Designing a nanobody against HypA

The target is the archaeal hydrogenase maturation factor HypA.

Target sequence: MEAMHEMSLALSLLDTIKKSLEGKNVKKLREITIEVGSLAMVNTEQLSFCFSIVAKGEIFSDMKLDIQKKEAVFRCISCLREVSSEELLSNCSFCGSSMEFISGDELILKRIKAEVEDA

Starting nanobody, numbered sequentially along the chain: DVQLVESGGGLVQAGGSLGLSCAASGTISDIVEQGWYRQAPGKQREMVATSYDAVPPYYADSAKGRFTISRDNAKNTVYLQMNSLKPEDTAVYYCNYWGELNRFRMRYYWGQGTQVTVSS

Predicted starting complex, target first:
């Protein structure tokens, strides 16, 4: 598998970050926090590597990319118990009924920490 | 809500051509990838071609030289031109998009698939 998906994602993430900083006099980016669900089909190590390649310039020189992995969450349609899992769950281990997918298939940009200059 | 709709599948003789299209209904604010996968009976779903915004498109070895992916961003539509078709290309073809549903939240979206059958 080539890392084309993760490179494309890294470039998209960079563009989104730059757009969120428009109009601000940013000196340095300190930390970017993203959350990646276990079913999002994203290789987080490859994404981190690709981002380090594309995030060029002085404002990124000391930046940390914090990738928070989150297990997918499912809920039993019958007994309503919620279960976290790295993988797709089809059936409830407690009662045998079907599981409903709740969350964990997204990549979410959660936080940008930046130093801005006074004008 | 977002729905992806494939069209253009059908029955074709070996050596023939088909053009597939996939359009998105609803709003996906930033589409970063548009691609095509296929799944033949008894096989795993495999990537055929993917178009990206900022990097060259990917083609599987089985598709190189015969298939061409293209996109119309104004219509949120991706196309797959398939030439020199072989019986081995018989499969259900799925489109997918990777994009934002809502501010800084990205995921894959999948179509329901369109059947392509190549007779010998």
């Amino acid at each position: 598998m080539e890392a084309m998906h993760e490179m494309s994602l890294a470039l998209s993430l960079l563009d989104t970050i730059k757009k969120s900083l428009e109009g601000k006099n940013v000196k340095k980016l300190r930390e970017i926090t993203i959350e990646v669900g276990s079913l999002a089909m994203v290789n987080t190590e490859q994404l981190s590597f690709c981002f380090s390649i594309v995030a060029k310039g002085e404002i990124f020189s000391d930046m940390k990319l914090d990738i928070q992995k989150k297990e997918a969450v499912f809920r039993c349609i019958s007994c309503l118990r919620e279960v976290s899992s790295e993988e797709l769950l089809s059936n409830c281990s407690f009662c045998g009924s079907s599981m409903e997918f709740i969350s964990g298939d997204e990549l979410i940009l959660k936080r940008i920490k930046a130093e801005v200059e006074d004008a | 809500d977002v729905q992806l709709v494939e069209s253009g599948g059908g029955l074709v003789q070996a050596g023939g051509s088909l053009g597939l299209s996939c359009a998105a209904s609803g709003t996906i604010s930033d589409i970063v990838e548009q691609g095509w996968y296929r799944q033949a009976p008894g096989k795993q779903r495999e990537m055929v071609a993917t178009s990206y915004d900022a990097v060259p498109p990917y083609y599987a070895d089985s598709a190189k030289g015969r298939f061409t992916i293209s996109r119309d961003n104004a219509k949120n539509t991706v196309y797959l031109q398939m030439n020199s078709l072989k019986p081995e290309d018989t499969a259900v073809y799925y489109c997918n998009y990777w994009g934002e549903l809502n501010r800084f939240r990205m995921r894959y979206y999948w179509g329901q698939g369109t059947q392509v059958t190549v007779s010998s």

All structures and binding effects described here are computed, and none has been measured.

1. What happens when Tyr52→Val shrinks a side chain in the nanobody's CDR2? The variant is a far poorer predicted binder than the starting design. Tyr52 lies against Met4 and Ser8 on a target helix, and with valine the calculation finds no reliable placement for the nanobody. The short branch probably cannot cover what the ring does. The starting design remains the template, the best design so far.

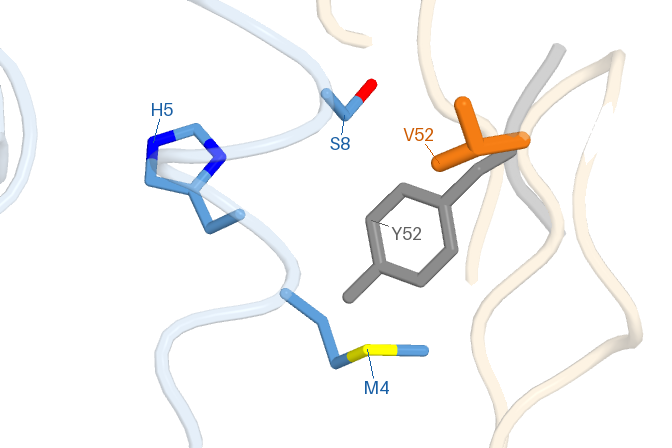
Tyr52→Val, overlaid on the earlier design's pose near target Met4, His5 and Ser8, with the old side chain gray, the new one orange and target residues blue. The close-ups each come from a single predicted structure, whose polar contacts are dashed; the description keeps to bonds found in a majority of the models.

2. How does Val55→Leu, further along CDR2, fare? It is strongly favored by the calculation. Valine reaches only the target's Met4, whereas leucine also meets Met7, Ser8 and Leu11, so its extra length appears to fill out a largely hydrophobic patch. The nanobody's Glu33 also gains a hydrogen bond to target Ser8, and its Tyr58 now touches Met4. This variant becomes the template.

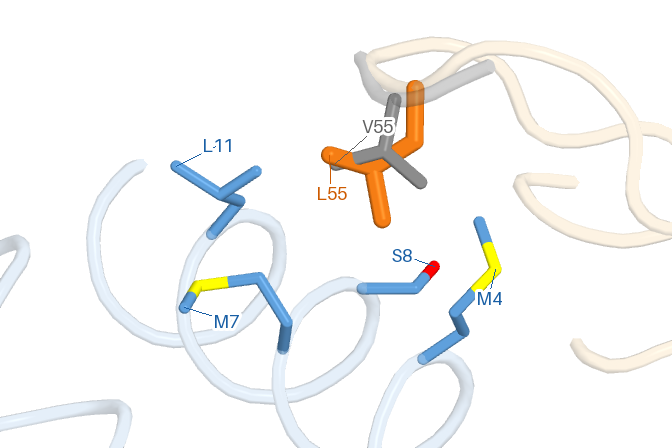
Val55→Leu beside target Met4, Met7, Ser8 and Leu11.

3. Does reversing a CDR3 charge with Glu100→Arg matter? The substitution is predicted to be harmless, but no improvement. Both side chains hydrogen-bond to the target's Thr16, whose hydroxyl can donate or accept, which may explain why either charge serves. The nanobody's Phe104 loses touch with that threonine, and the template keeps Glu100.

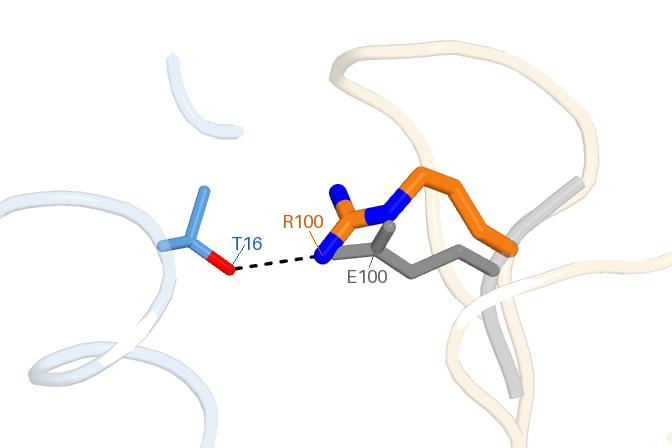
Glu100→Arg beside target Thr16.

4. What comes of combining Asp30→Ser in CDR1, Leu55→Trp in CDR2 and Tyr108→Lys in CDR3? Together they are predicted to be very damaging. Position 30 has no lasting contact either way, and Trp55 meets the same target residues as leucine. Lys108 gives up the tyrosine's hydrogen bond to target His5 and its contact with Met41, and the nanobody's Trp110 leaves Met41 too. Losing the ring is a plausible cause, though the three effects cannot be separated. None is kept.

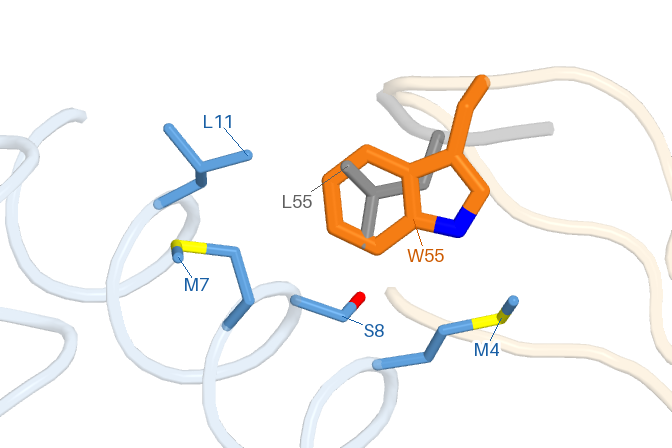
Leu55→Trp beside target Met4, Met7, Ser8 and Leu11.

5. What if three consecutive CDR3 residues change, through Trp98→Leu, Gly99→Ile and Glu100→Val? The result is computed to be highly unfavorable. Trp98 spans the target's His5, Leu9, Val42 and Leu107, while leucine only grazes Leu9. Valine cannot keep the hydrogen bond to target Thr16, and position 99 stays out of contact. The nanobody's Glu33 also loses its bond to Ser8. New contacts elsewhere apparently fail to compensate, no single substitution can be blamed, and the template stands.

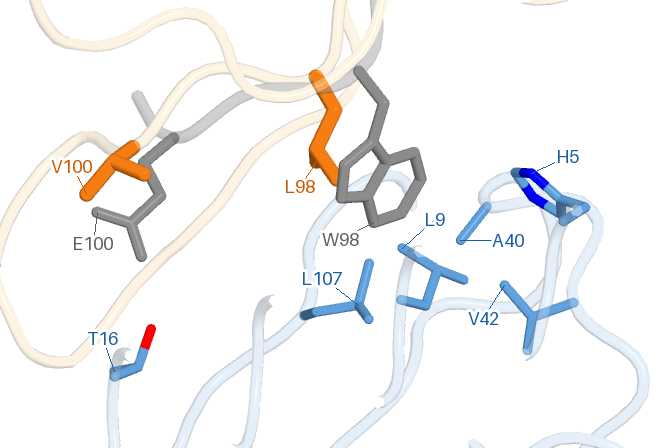
Trp98→Leu and Glu100→Val with target His5, Leu9, Thr16, Ala40, Val42 and Leu107.

6. How does the calculation treat Arg103→Glu in CDR3? The variant is a poorer predicted binder. Arginine lies along the target's Lys19 and hydrogen-bonds to its backbone, while glutamate makes no persistent contact. An acid near a lysine might look attractive, but glutamate is shorter and cannot donate a hydrogen bond to a backbone carbonyl, which probably matters more here. Arg103 stays.

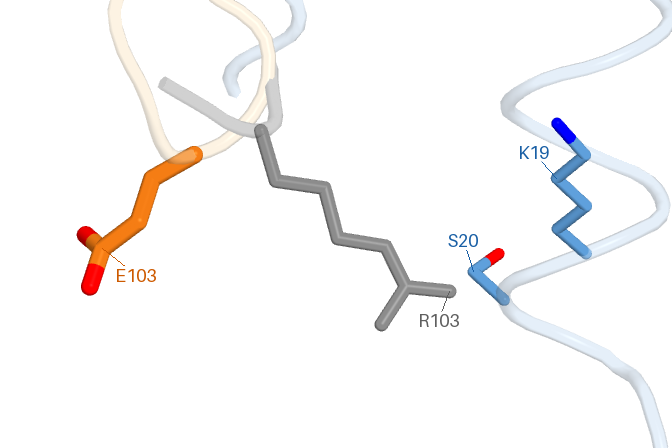
Arg103→Glu near target Lys19 and Ser20.

7. What does Met106→Trp do in CDR3? It is predicted to be helpful. The methionine's only contribution is a backbone hydrogen bond with Leu107 in a target strand. Tryptophan keeps that bond and lays its ring against the target's Thr16, Leu107 and Leu109, apparently covering hydrophobic surface between helix and strand. The nanobody's Ala54 also comes to touch target Leu11. Trp106 joins the template.

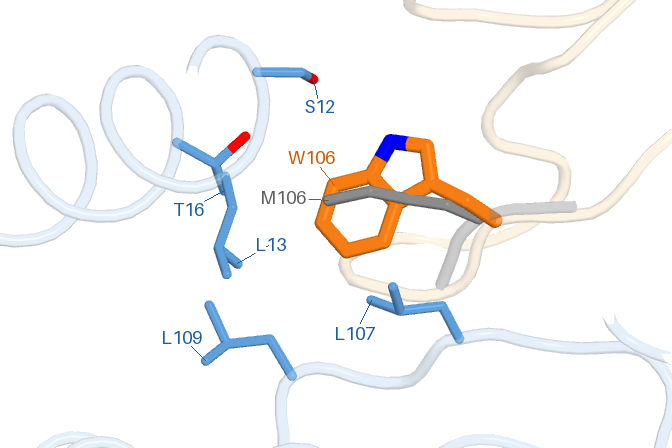
Met106→Trp among target Ser12, Leu13, Thr16, Leu107 and Leu109.

8. What is the effect of trimming a nearby CDR3 ring with Phe104→Ala? The calculation disfavors it. Alanine preserves both the backbone hydrogen bond and the contact with target Leu109, but no longer reaches Thr16. That lost coverage may be the cost in this template, even though the nanobody's Trp106 picks up contacts with target Ser12 and Leu13. Phe104 is retained.

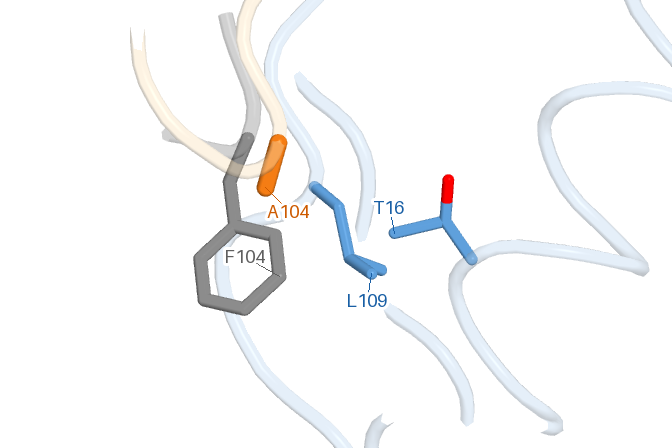
Phe104→Ala beside target Thr16 and Leu109.

9. How does Trp98→Leu behave on its own? It is predicted to be very harmful. Leucine holds on to target Leu9 but loses His5, Val42 and Leu107, and the nanobody's Val32, Ala54 and Tyr108 lose contacts as well. In this template the broad ring seems to help seat the surrounding loops, and it stays.

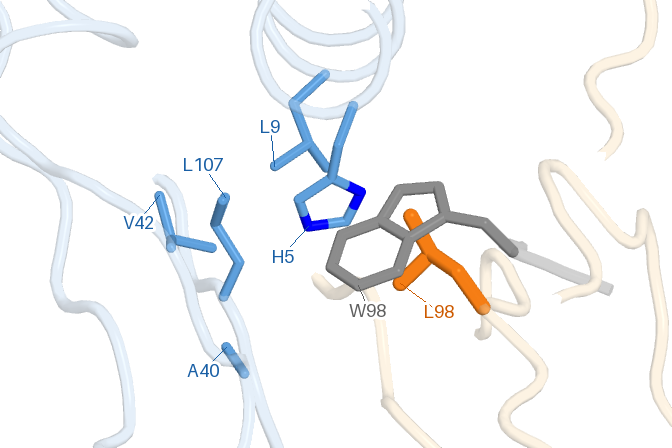
Trp98→Leu among target His5, Leu9, Ala40, Val42 and Leu107.

10. What follows from Asp30→Arg in CDR1? The substitution is computed to be unfavorable. Aspartate just brushes the target's Ser12 and Thr16. Arginine forms a salt bridge with target Asp15 but also comes close to the positively charged Lys19, so repulsion may offset the attraction. The nanobody's Ala54 also loses target Leu11. The template keeps Asp30.

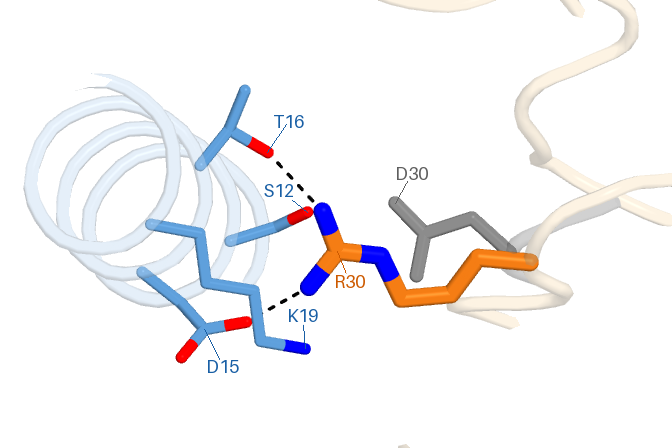
Asp30→Arg near target Ser12, Asp15, Thr16 and Lys19.

11. How do Tyr58→Glu in CDR2 and Gly99→Ile and Tyr108→His in CDR3 work together? They give a better predicted binder. Glu58 touches target Met4 as tyrosine did, and Ile99, like glycine, has no regular target contact. His108 trades the hydrogen bond to target His5 for one to the backbone of Leu39, and rests against Ala40 and Met41. The nanobody's Trp98 gains Ala40 while losing Leu107, and its Tyr52 gains His5. A closer fit to the target's Leu39–Met41 loop may help, but the credit belongs to the set, and all three enter the template.

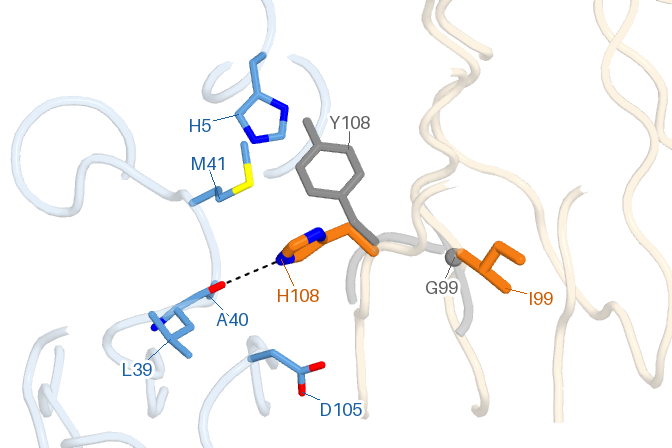
Tyr108→His and Gly99→Ile with target His5, Leu39, Ala40, Met41 and Asp105.

12. What about Ala54→Asp and Glu58→Tyr in CDR2, together with Arg103→Leu in CDR3? The calculation strongly disfavors this variant. Asp54 brings a charge to the target's hydrophobic Leu11 and scarcely reaches it, the restored Tyr58 has no stable contact with Met4, and Leu103 loses the bond to the Lys19 backbone. Any of these could contribute, and the template is unchanged.

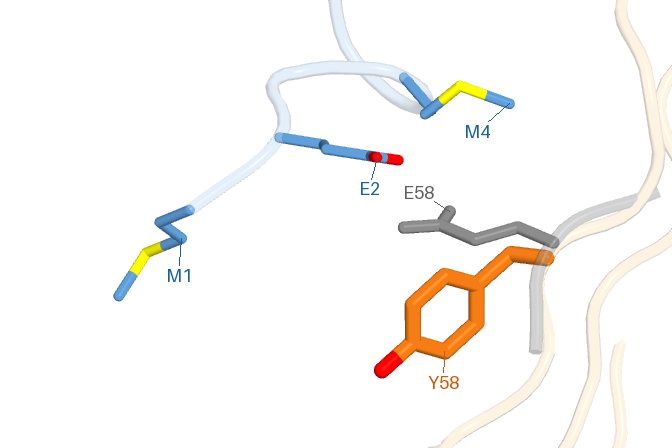
Glu58→Tyr near target Met1, Glu2 and Met4.

13. What does Phe104→Ala do in the current template? Here it is predicted to be tolerated, with no gain. Phenylalanine now contacts only target Leu109, and alanine keeps both that contact and the backbone hydrogen bond. With the ring already away from target Thr16, there is presumably less to lose than in variant 8. The template keeps Phe104.

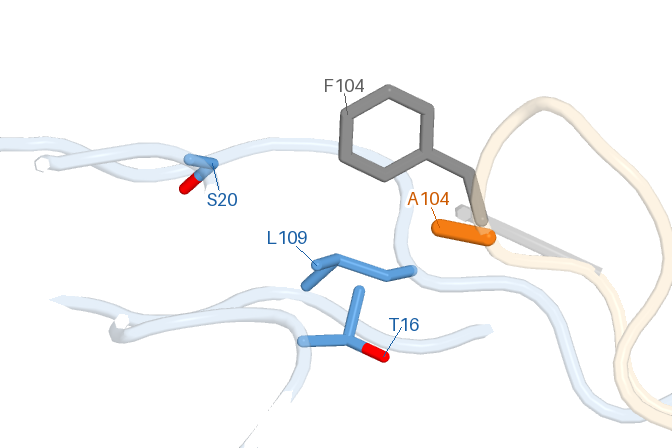
Phe104→Ala near target Thr16, Ser20 and Leu109.

14. How does an aromatic ring compare with a charge when Arg107→Phe is made in CDR3? The substitution is predicted to be damaging. Arginine forms salt bridges with the target's Asp105 and Glu106, whereas phenylalanine merely leans against Glu106. This acidic patch appears to prefer a positive partner, so Arg107 remains.

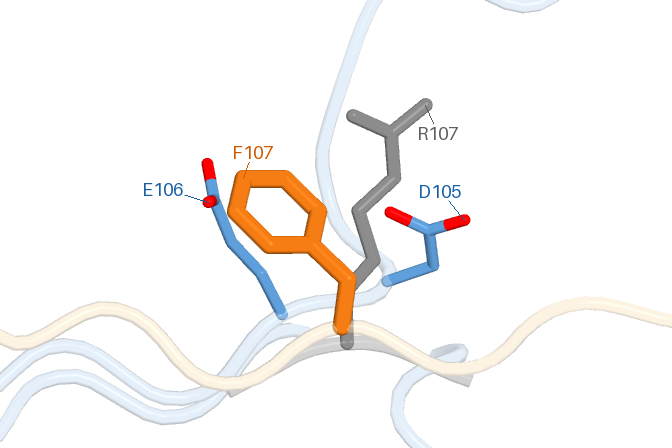
Arg107→Phe beside target Asp105 and Glu106.

15. And Trp98→Leu, now that the nanobody carries Glu58, Ile99 and His108? This time the calculation finds little difference. Tryptophan contacts target His5, Leu9, Ala40 and Val42, while leucine only skims His5 and Leu9, and His108 loses its bond to target Leu39. The nanobody's Tyr52 gains a hydrogen bond to the His5 backbone and its Trp106 reaches Leu9, but the contacts do not clearly explain the contrast with variant 9. Trp98 is kept.

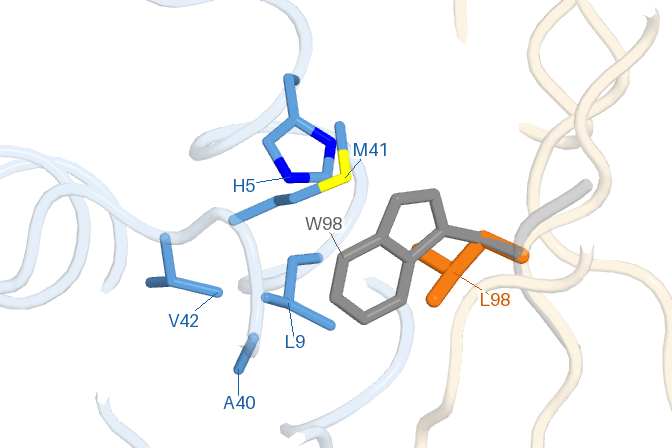
Trp98→Leu among target His5, Leu9, Ala40, Met41 and Val42.

16. How does Asp30→Arg fare in this same template? It is computed to be neutral. Aspartate has no lasting contact, while arginine again pairs with target Asp15 near Lys19 and now also hydrogen-bonds to Ser12. The nanobody's Arg103 stops lying against Lys19. Gains and losses may roughly cancel, and Asp30 stays.

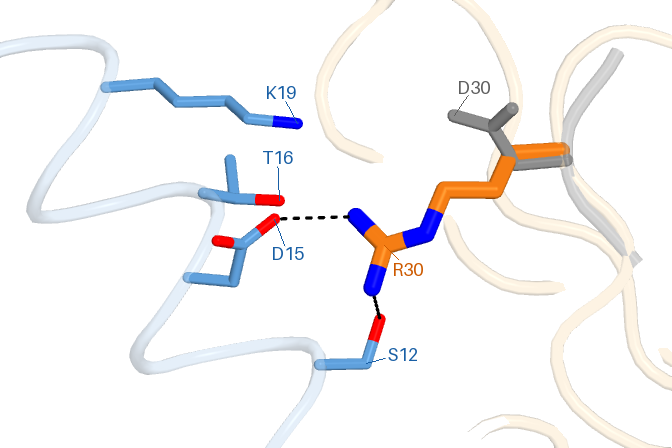
Asp30→Arg near target Ser12, Asp15, Thr16 and Lys19.

17. Does lengthening a CDR2 acid with Asp53→Glu change anything? It is predicted to be harmless, without being helpful. Neither side chain engages the target, which fits the result, although the nanobody's Arg107 loses its salt bridge to target Asp105. The template keeps Asp53.

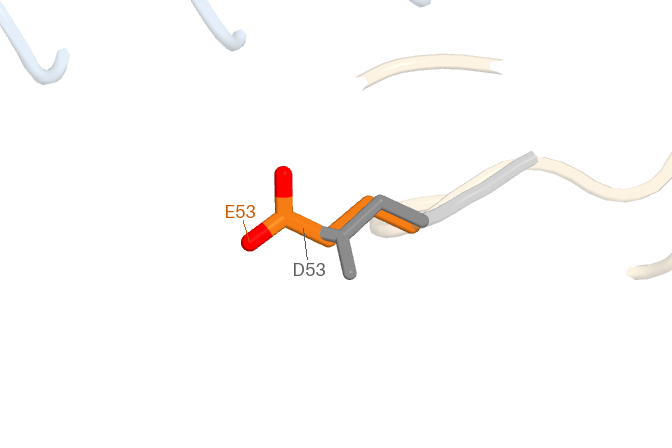
Asp53→Glu, with no target residue close enough to be drawn.

The best design overall is variant 11, which carries Val55→Leu, Tyr58→Glu, Gly99→Ile, Met106→Trp and Tyr108→His. It is a far better predicted binder than the start, and its interface is modelled with confidence.

Final sequence: DVQLVESGGGLVQAGGSLGLSCAASGTISDIVEQGWYRQAPGKQREMVATSYDALPPEYADSAKGRFTISRDNAKNTVYLQMNSLKPEDTAVYYCNYWIELNRFRWRHYWGQGTQVTVSS

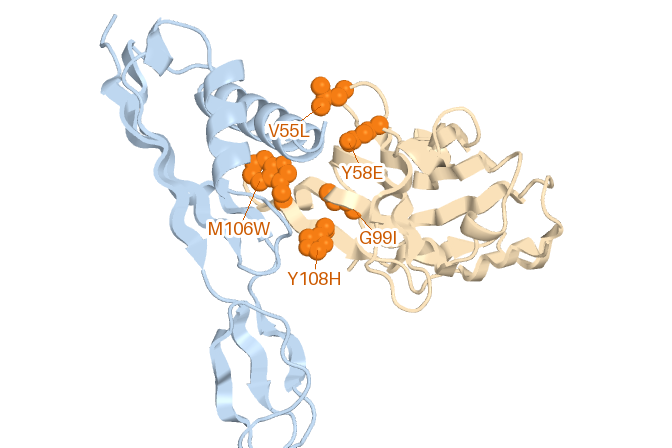
The whole final complex, with the target pale blue, the nanobody pale orange and side chains that differ from the start as orange spheres.

Against HypA, the predictions favor hydrophobic coverage of the helix running from Met4 past Thr16. On the nanobody, that means a ring at position 52, leucine at 55 and tryptophan at 106, which bridges to the target strand. Tryptophan is also the safer choice at 98, although its importance depends on the rest of the design. Nanobody positions 104 and 106 hydrogen-bond to the strand through their backbones, and the ring at 104 is dispensable in the final template.

Around this core, the calculation favors arginine at nanobody position 107 for the target's Asp105 and Glu106, and at 103 for the Lys19 backbone. The best design also has Glu33 bonding to target His5 and Ser8, Arg105 pairing with target Glu106, and a hydrogen-bonding ring at 108 beside target Met41. The predictions argue against shrinking Tyr52, putting an acid at 103 or putting an uncharged ring at 107, and they show no benefit from arginine at 30 or 100. Aspartate at 54, tryptophan at 55 and lysine at 108 are suspect, but appear only within unfavorable combinations.